# Reshaping a minibinder against LptC

A tryptophan stands on the N-terminal helix of this target, with two more about a turn further along. The protein is Saccharospirillum LptC, part of the lipopolysaccharide export system, and the site combines that helix with a stretch of β-strand.

Target sequence: MAIWSRRLLWAAALGVLAWVIWWQPVDRERLTTDRLDLPENPPDLYIQQLNQTRFDETGQPVMRTRADTLAYYEADEESLITEPVVNLLNDDPNRSDWRIVSRTATLYNNGDTLFEQDVVVREQTNDMPSVLETEWLKVEQDGAFATTPRPVKLTQGPQIATGVGMDAVLAGDDPVITLKSEVAIRYEADSP

Starting 64-residue minibinder: VTVDLADEDAPDGYEFAGIYRDGDNQLAVWRPIDDDPDSPYDPVYARYLSGNTLTEGYIYRRKA

The two are predicted to dock like this:
């Protein structure tokens, strides 16, 4: 069972929330756009200060997501998310939490999520955190698979791995990461 | 998760508007104390509990 795939099912909950809010009766006397600082391309649903917490069956939080904004566009069936911060929480004290940040993300109607612009996946530990950096990261198959065609930098302590293109199979407890091309592995310990 | 969203505090400037329950799901809504009738959106604060997921934020929806 891929723990990551269960933690990335938040899109369905947002869709249901939007649907329920849409059907509520609201008193509006007239419309104007000159008093609000809304996106130039107005969305069908707009959320500010998004916070989401997913719990496991025992009531422990397993994922927390923050975002500055979410703009849903019904015509495209897509959501544009700004400044996402995804915290993957581990209930095993011997295993680290993880954090994903980027400048934007796109949530597609099939549940796939595309993180773009300064994408960082960081292990939350004080002892040699693993860090993945790229400009484009798509998470598919309910979180079981992540991929990028762009340059990737992976670091942990003195170890640095770079490549162009990456696939990550996240199903199960042991992720399998494949760098596709231009693979270079080095150690930061000043070895020329 | 065993939570009653009706007991949650309102955001500043908002008042409780209602709660909808369907099985284990809850949707609690707070609306502004001072309406802005000129707005093209109806800003509410919502807390939505569905299954094991709590989602919340300031919701602006485009009027039909």
């Amino acid at each position: 069972m891929a723990i990551w795939s269960r933690r990335l099912l938040w899109a369905a909950a947002l869709g249901v929330l939007a649907w329920v809010i849409w059907w509520q009766p609201v008193d509006r006397e007239r419309l104007t756009t000159d008093r609000l600082d809304l996106p130039e391309n107005p969305p069908d649903l707009y959320i500010q200060q998004l916070n989401q917490t997913r719990f496991d069956e025992t009531g422990q939080p397993v994922m927390r997501t923050r975002a500055d904004t979410l703009a849903y566009y019904e015509a495209d069936e897509e959501s544009l998310i700004t400044e996402p911060v995804v915290n993957l929480l581990n209930d095993d004290p011997n295993r680290s939490d993880w954090r994903i940040v980027s400048r934007t993300a796109t949530l597609y109607n099939n549940g796939d999520t595309l993180f773009e612009q300064d994408v960082v996946v960081r292990e939350q530990t004080n002892d040699m955190p693993s860090v993945l950096e790229t400009e484009w990261l798509k998470v598919e198959q309910d979180g079981a698979f992540a991929t990028t065609p762009r340059p990737v930098k992976l670091t942990q302590g003195p170890q640095i791995a770079t490549g162009v293109g990456m696939d990550a199979v996240l199903a199960g407890d042991d992720p399998v990461i494949t760098l596709k091309s231009e693979v270079a592995i080095r150690y930061e310990a000043d070895s020329p | 998760v065993t939570v009653d969203l009706a007991d949650e505090d309102a955001p500043d400037g908002y008042e409780f508007a209602g709660i909808y329950r369907d099985g284990d799901n809850q949707l609690a809504v707070w609306r502004p104390i001072d309406d802005d009738p000129d707005s093209p959106y109806d800003p509410v604060y919502a807390r939505y509990l569905s299954g094991n997921t709590l989602t919340e934020g300031y919701i602006y929806r485009r009027k039909a």

All structures and binding outcomes here are computed predictions, not measurements.

The binder's fourth strand starts out paired with the target through backbone hydrogen bonds running from target D44 to F55. Each step alters the binder and is compared with the working design, the best so far.

## Step 1: L54→A/Y58→L

Q: Binder L54 makes a backbone bond with target T53, while Y58 bonds to target Q48 and rests against Q48 and Q49. Can both be smaller?

A: Predicted binding is weaker, and no reliable pose emerges. Losing the ring may matter, but the two substitutions cannot be separated.

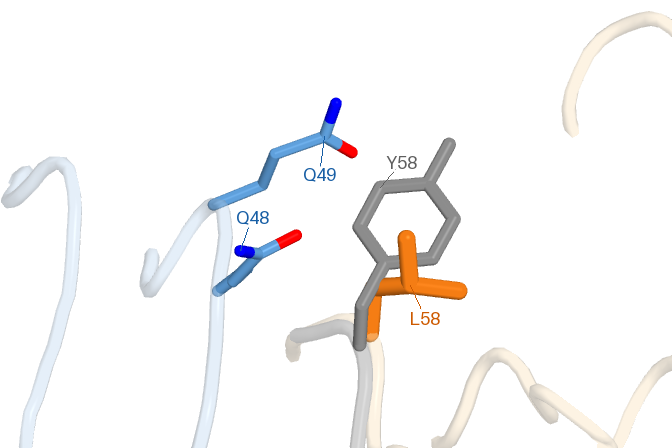
Y58→L beside target Q48 and Q49, with the old side chain gray, the new one orange and target residues blue. In every panel, a dashed line is a polar contact in that particular model; the text follows the consensus of the predictions, so the two can differ.

## Step 2: P37→I/E56→P

Q: Binder P37 grazes target R30, and E56 pairs with target N51 and leans on it. What does this exchange do?

A: It brings a large predicted loss, with no dependable pose. Proline lacks a backbone NH, so at 56 it probably disrupts strand pairing.

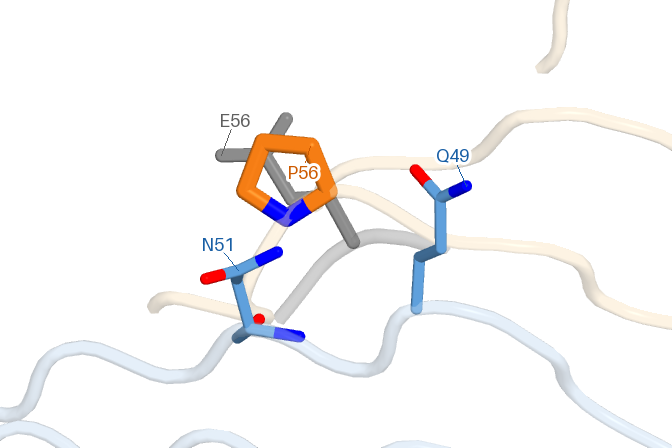
E56→P overlaid on the earlier pose, near target Q49 and N51.

## Step 3: Y41→F/Y60→F

Q: Binder Y41 touches target L36. Y60 lies against target Y46 and Q48, hydrogen-bonding to both. Do their hydroxyls matter?

A: Predicted binding is about unchanged. In a shifted pose, F41 meets target L38, F60 loses only the Q48 bond, and binder R62 releases target D44. Both hydroxyls seem dispensable here.

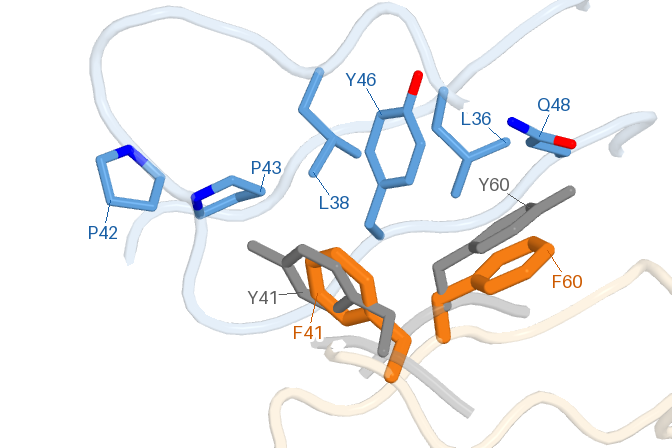
Y41→F/Y60→F with target L36, L38, Y46 and Q48.

## Step 4: N52→D/K63→R

Q: Binder N52 pairs with and touches target F55, and K63 contacts target R28. How do aspartate and arginine compare?

A: The variant performs similarly in silico. D52 keeps the backbone bond, which may be what counts, and touches target R54. As the pose moves, R63 finds no stable partner and binder R62 loses its salt bridge.

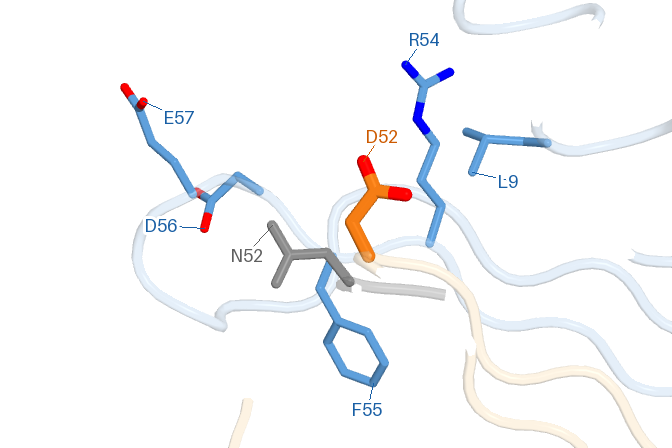
N52→D near target R54 and F55.

## Step 5: D42→N/Y60→F

Q: Binder D42 has no lasting contact, while Y60 sits on target Y46 and Q48. What follows from changing both?

A: There is no clear predicted change. The pose shifts: N42 brushes target V26, F60 adds L36 but drops its Q48 bond, and binder I59 reaches target L45. Binder R62 loosens from target D44, so gains and losses may cancel.

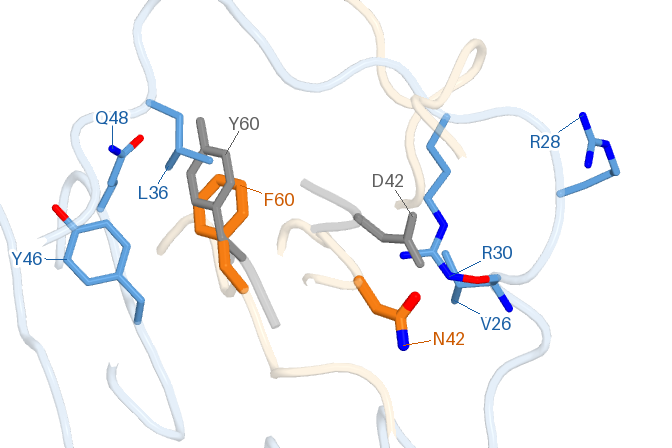
D42→N/Y60→F with target V26, L36, Y46 and Q48.

## Step 6: P40→V/Y58→R

Q: Binder P40 rests on target T32 and T33, and Y58 on target Q48 and Q49. Will valine and arginine serve?

A: This is a poorer predicted binder, with no trustworthy pose. As in step 1, the ring at 58 is gone, though either substitution could be responsible.

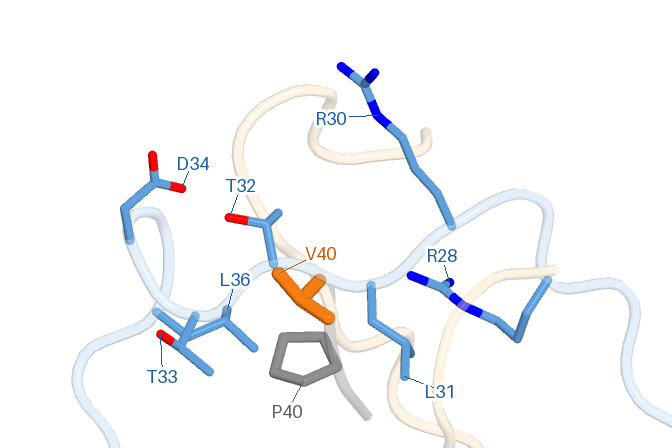
P40→V overlaid on the earlier pose, near target T32 and T33.

## Step 7: P40→V/L54→H

Q: What if P40, beside target T32 and T33, changes together with L54, the backbone partner of target T53?

A: Predicted binding holds level. V40 retains T32, and H54 retains the backbone bond. Valine looks tolerable, pointing to Y58→R as the likelier problem in step 6.

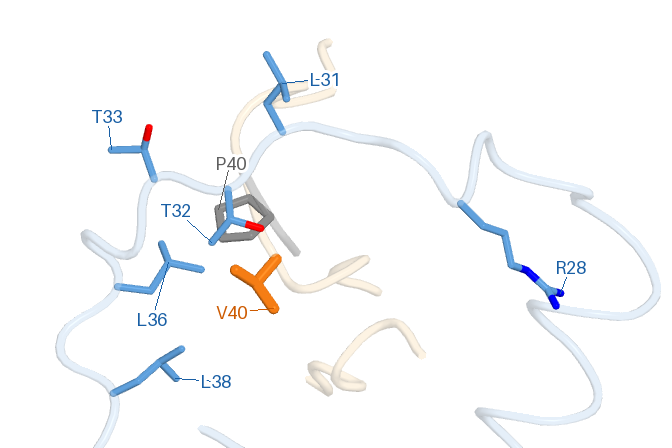
P40→V near target T32 and T33.

## Step 8: A46→S/L54→R

Q: Binder A46 just reaches target L17, and L54 meets target T53 through its backbone. How do polar replacements fare?

A: The result is a predicted tie. S46 skims target V20, while R54 keeps the bond and touches target F55. Position 54 apparently accepts varied side chains.

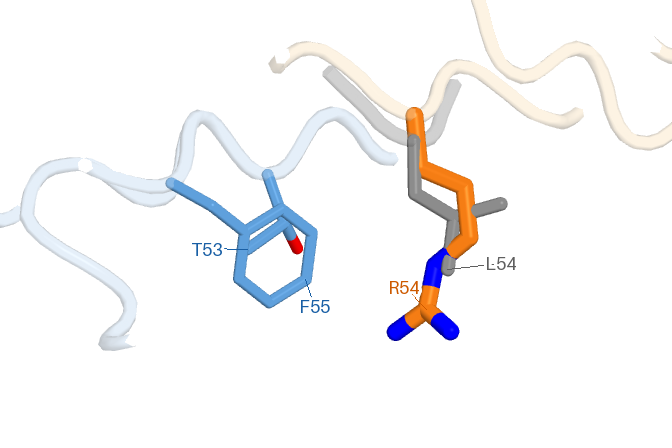
L54→R with target T53 and F55.

## Step 9: Y58→F/I59→V

Q: Binder Y58 covers target Q48 and Q49, and I59 presses against target L17 and I21. What does trimming each do?

A: Predicted binding is stronger, and this becomes the working design. F58 preserves the tyrosine's contacts, while V59 lightly touches target L45, Y46 and I47. Keeping the ring beside a smaller neighbor may improve the fit, but neither substitution earns credit alone.

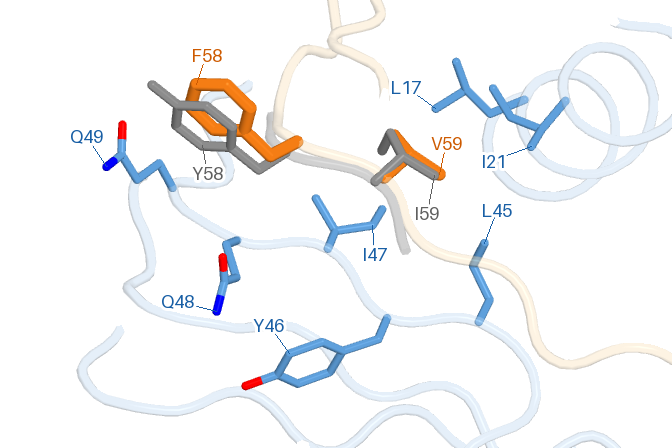
Y58→F/I59→V with target L17, I21 and L45 through Q49.

## Step 10: A17→D/V44→S

Q: Neither binder A17 nor V44 consistently touches the target. Does making them polar matter?

A: The variant outperforms in silico and is carried forward. Neither new residue makes a lasting contact, so the effect is probably indirect. In the shifted pose, binder L27 meets target W23, and Y41 trades target L36 for L38 and bonds to the P43 backbone. Binder R62 stops resting on P43.

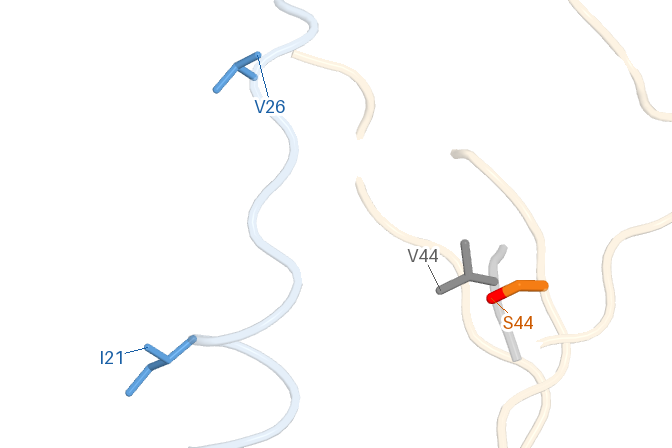
V44→S with target I21 and V26.

## Step 11: E8→V/A46→S

Q: Binder E8 has no regular target partner, while A46 now sits against target W19. What do valine and serine bring?

A: They give a predicted gain, and both join the working design. V8 makes no stable contact and S46 still touches W19, so the contacts leave the improvement unexplained.

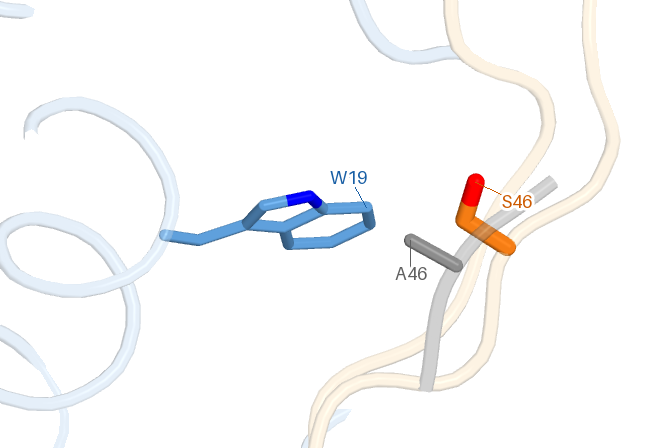
A46→S beside target W19.

## Step 12: Y41→L/R62→T

Q: Binder Y41 touches and bonds to target P43. R62 bonds to the backbone from target P42 to D44 and forms a salt bridge with D44. Can shorter residues stand in?

A: The variant is expected to be a weaker binder. The pose shifts, L41 moves to target R30 through T32, and binder T55 and V59 leave target W19. T62 still bonds to the backbone but forms no salt bridge, which may contribute.

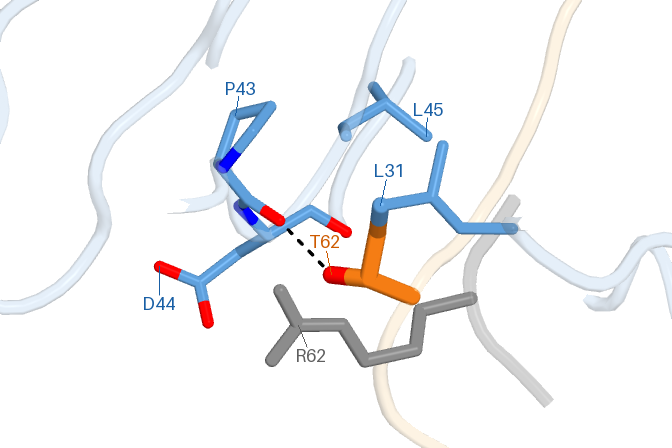
R62→T near target L31, P43 and D44, with the old binder overlaid on the new pose.

## Step 13: L27→P/Y48→F

Q: Binder L27 contacts target W22, and Y48 spans target A18, W19 and W22. What happens with proline and phenylalanine?

A: The pair underperforms in silico. Neither keeps a stable contact, and binder T55 and V59 lose W19, although F58 gains target Q48. Proline may distort the second strand, or the tyrosine hydroxyl may matter.

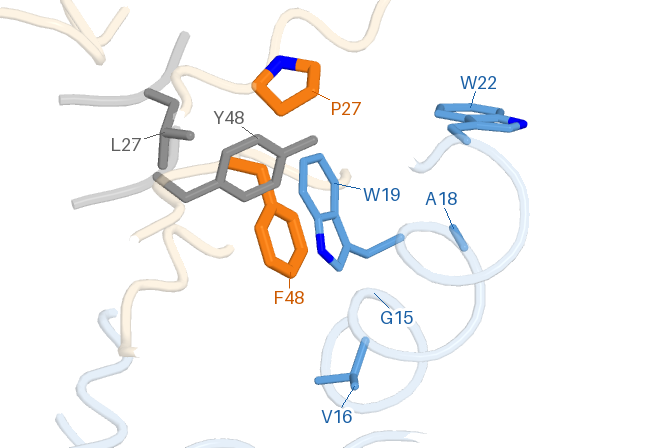
L27→P/Y48→F with target A18, W19 and W22.

## Step 14: L27→H/R61→Q

Q: Binder L27 leans on target W22, and R61 on target W23 and L45. Can histidine and glutamine take over?

A: Predicted binding stays much the same. H27 meets W23, while Q61 touches target Q24 and L45. Binder T55 and V59 again leave target W19, suggesting that this alone does not explain the earlier losses.

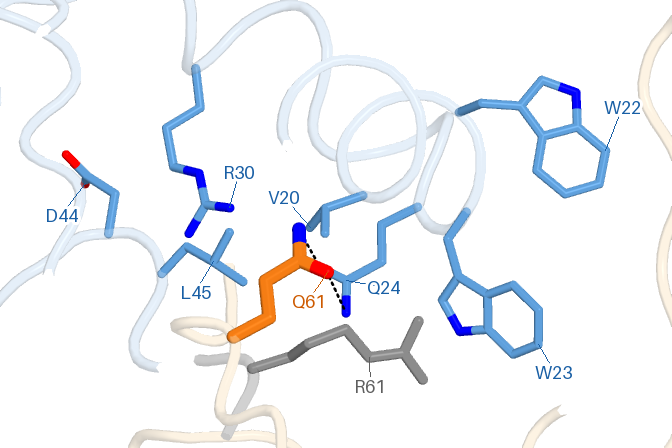
R61→Q near target W23, Q24 and L45.

## Step 15: L54→M/F58→I

Q: Binder L54 pairs with target T53, while F58 pairs with target Q48 and touches Q49. Are other hydrophobic residues equivalent?

A: The outcome is a predicted loss. Both backbone bonds survive, but I58 misses Q49. Since 54 has tolerated histidine and arginine, the missing ring, a flat surface for glutamine to lie against, is the likelier cause.

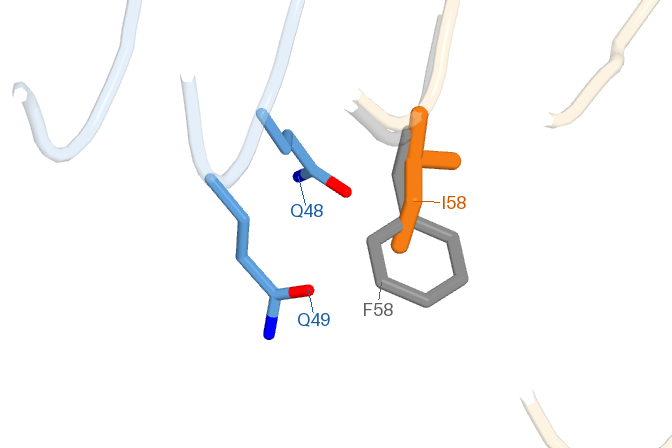
F58→I beside target Q48 and Q49.

## Step 16: Y48→N/G57→R

Q: Binder Y48 covers target A18, W19 and W22, while G57 grazes target I47 through Q49. What if one shrinks and the other grows?

A: Predicted binding is weaker. R57 reaches target I47 and L50, but N48 leaves the helix. The pose shifts, with binder T55 and V59 losing W19 and E56 no longer resting on target N51. Lost aromatic packing or crowding at 57 could explain it.

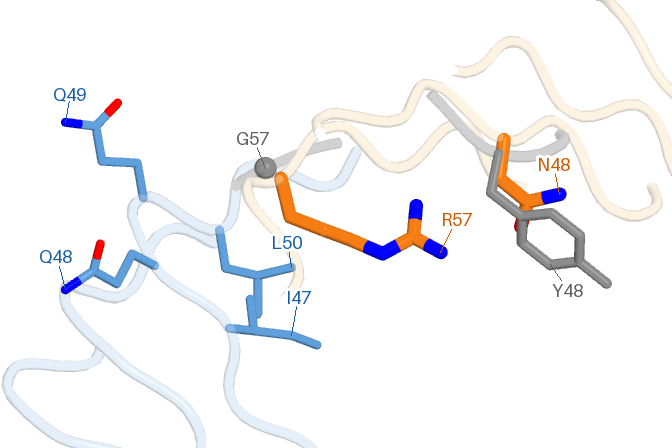
Y48→N/G57→R with target I47 through L50, the old binder overlaid on the new pose.

## Step 17: R61→F/R62→Y

Q: Binder R61 touches target W23 and L45, and R62 grips target P42 through D44. How do aromatics compare?

A: This is a far poorer predicted binder. F61 keeps only L45, and Y62 only touches P42, losing the hydrogen bonds and salt bridge. In the shifted pose, binder Y41 loses its target P43 bond, and Y48 and T55 leave target W19. Rings probably cannot reproduce arginine's reach and polar bonding.

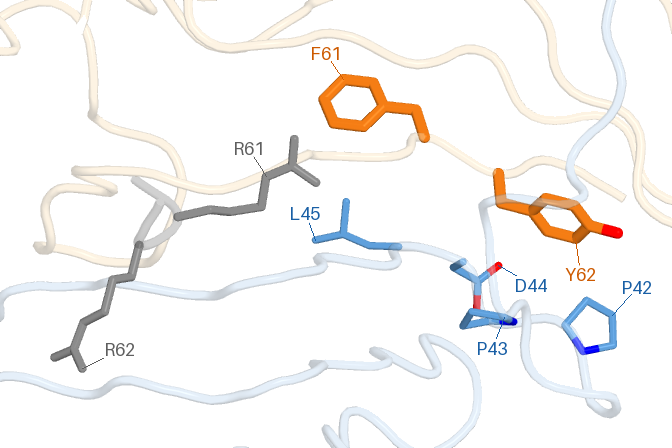
R61→F/R62→Y with target P42 through L45, the old binder overlaid on the new pose.

## Step 18: Y41→V/Y48→R

Q: Binder Y41 bonds to target P43, and Y48 lies across target A18, W19 and W22. Can valine and arginine replace them?

A: The variant underperforms in silico. V41 has no lasting contact, and R48 only brushes target V20 and W23. The pose moves, bringing binder N25 to W23 and taking T55 and V59 off W19. Losing both rings likely leaves each patch less well covered.

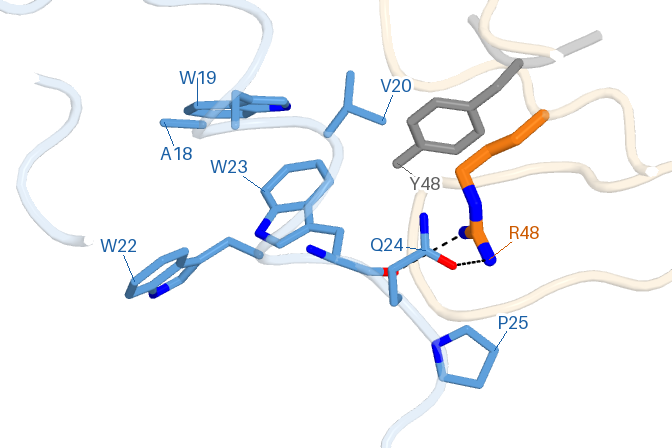
Y48→R near target W19, V20, W22 and W23.

## The final design

The best design comes from step 11 and carries E8→V/A17→D/V44→S/A46→S/Y58→F/I59→V. It is expected to be a much stronger binder than the start, and its interface is modelled with confidence.

Final sequence: VTVDLADVDAPDGYEFDGIYRDGDNQLAVWRPIDDDPDSPYDPSYSRYLSGNTLTEGFVYRRKA

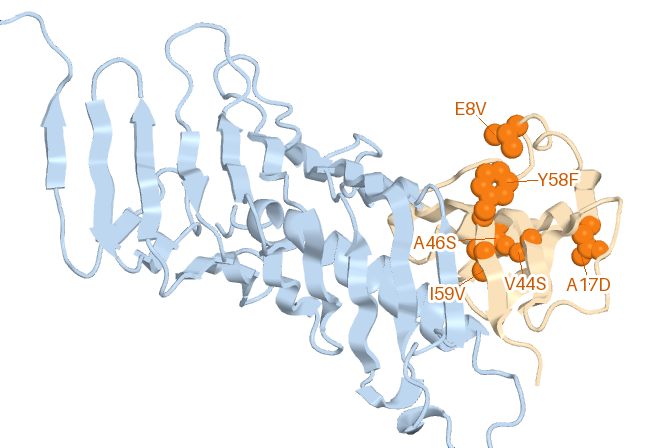
The final complex, with the target pale blue, the binder pale orange and changed side chains as orange spheres.

## What this target wants

The predictions favor an unbroken strand, from binder 52 to 62, paired with target F55 through D44. Along it, they favor an aromatic ring at 58 beside target Q49, phenylalanine or tyrosine at 60 over Y46 and Q48, and arginine at 62 near P42 through D44. Position 54 is more permissive, apparently contributing mostly backbone.

On the target helix, the favored arrangement has binder Y48 across A18, W19 and W22, with compact S46, T55 and V59 around W19. Binder Y41 supports the strand's end at target P43.

Variants with proline at 27 or 56, no ring at 58, or a replacement for Y48 or R62 all bring predicted losses. Each includes a second substitution, so these are patterns to avoid rather than isolated effects.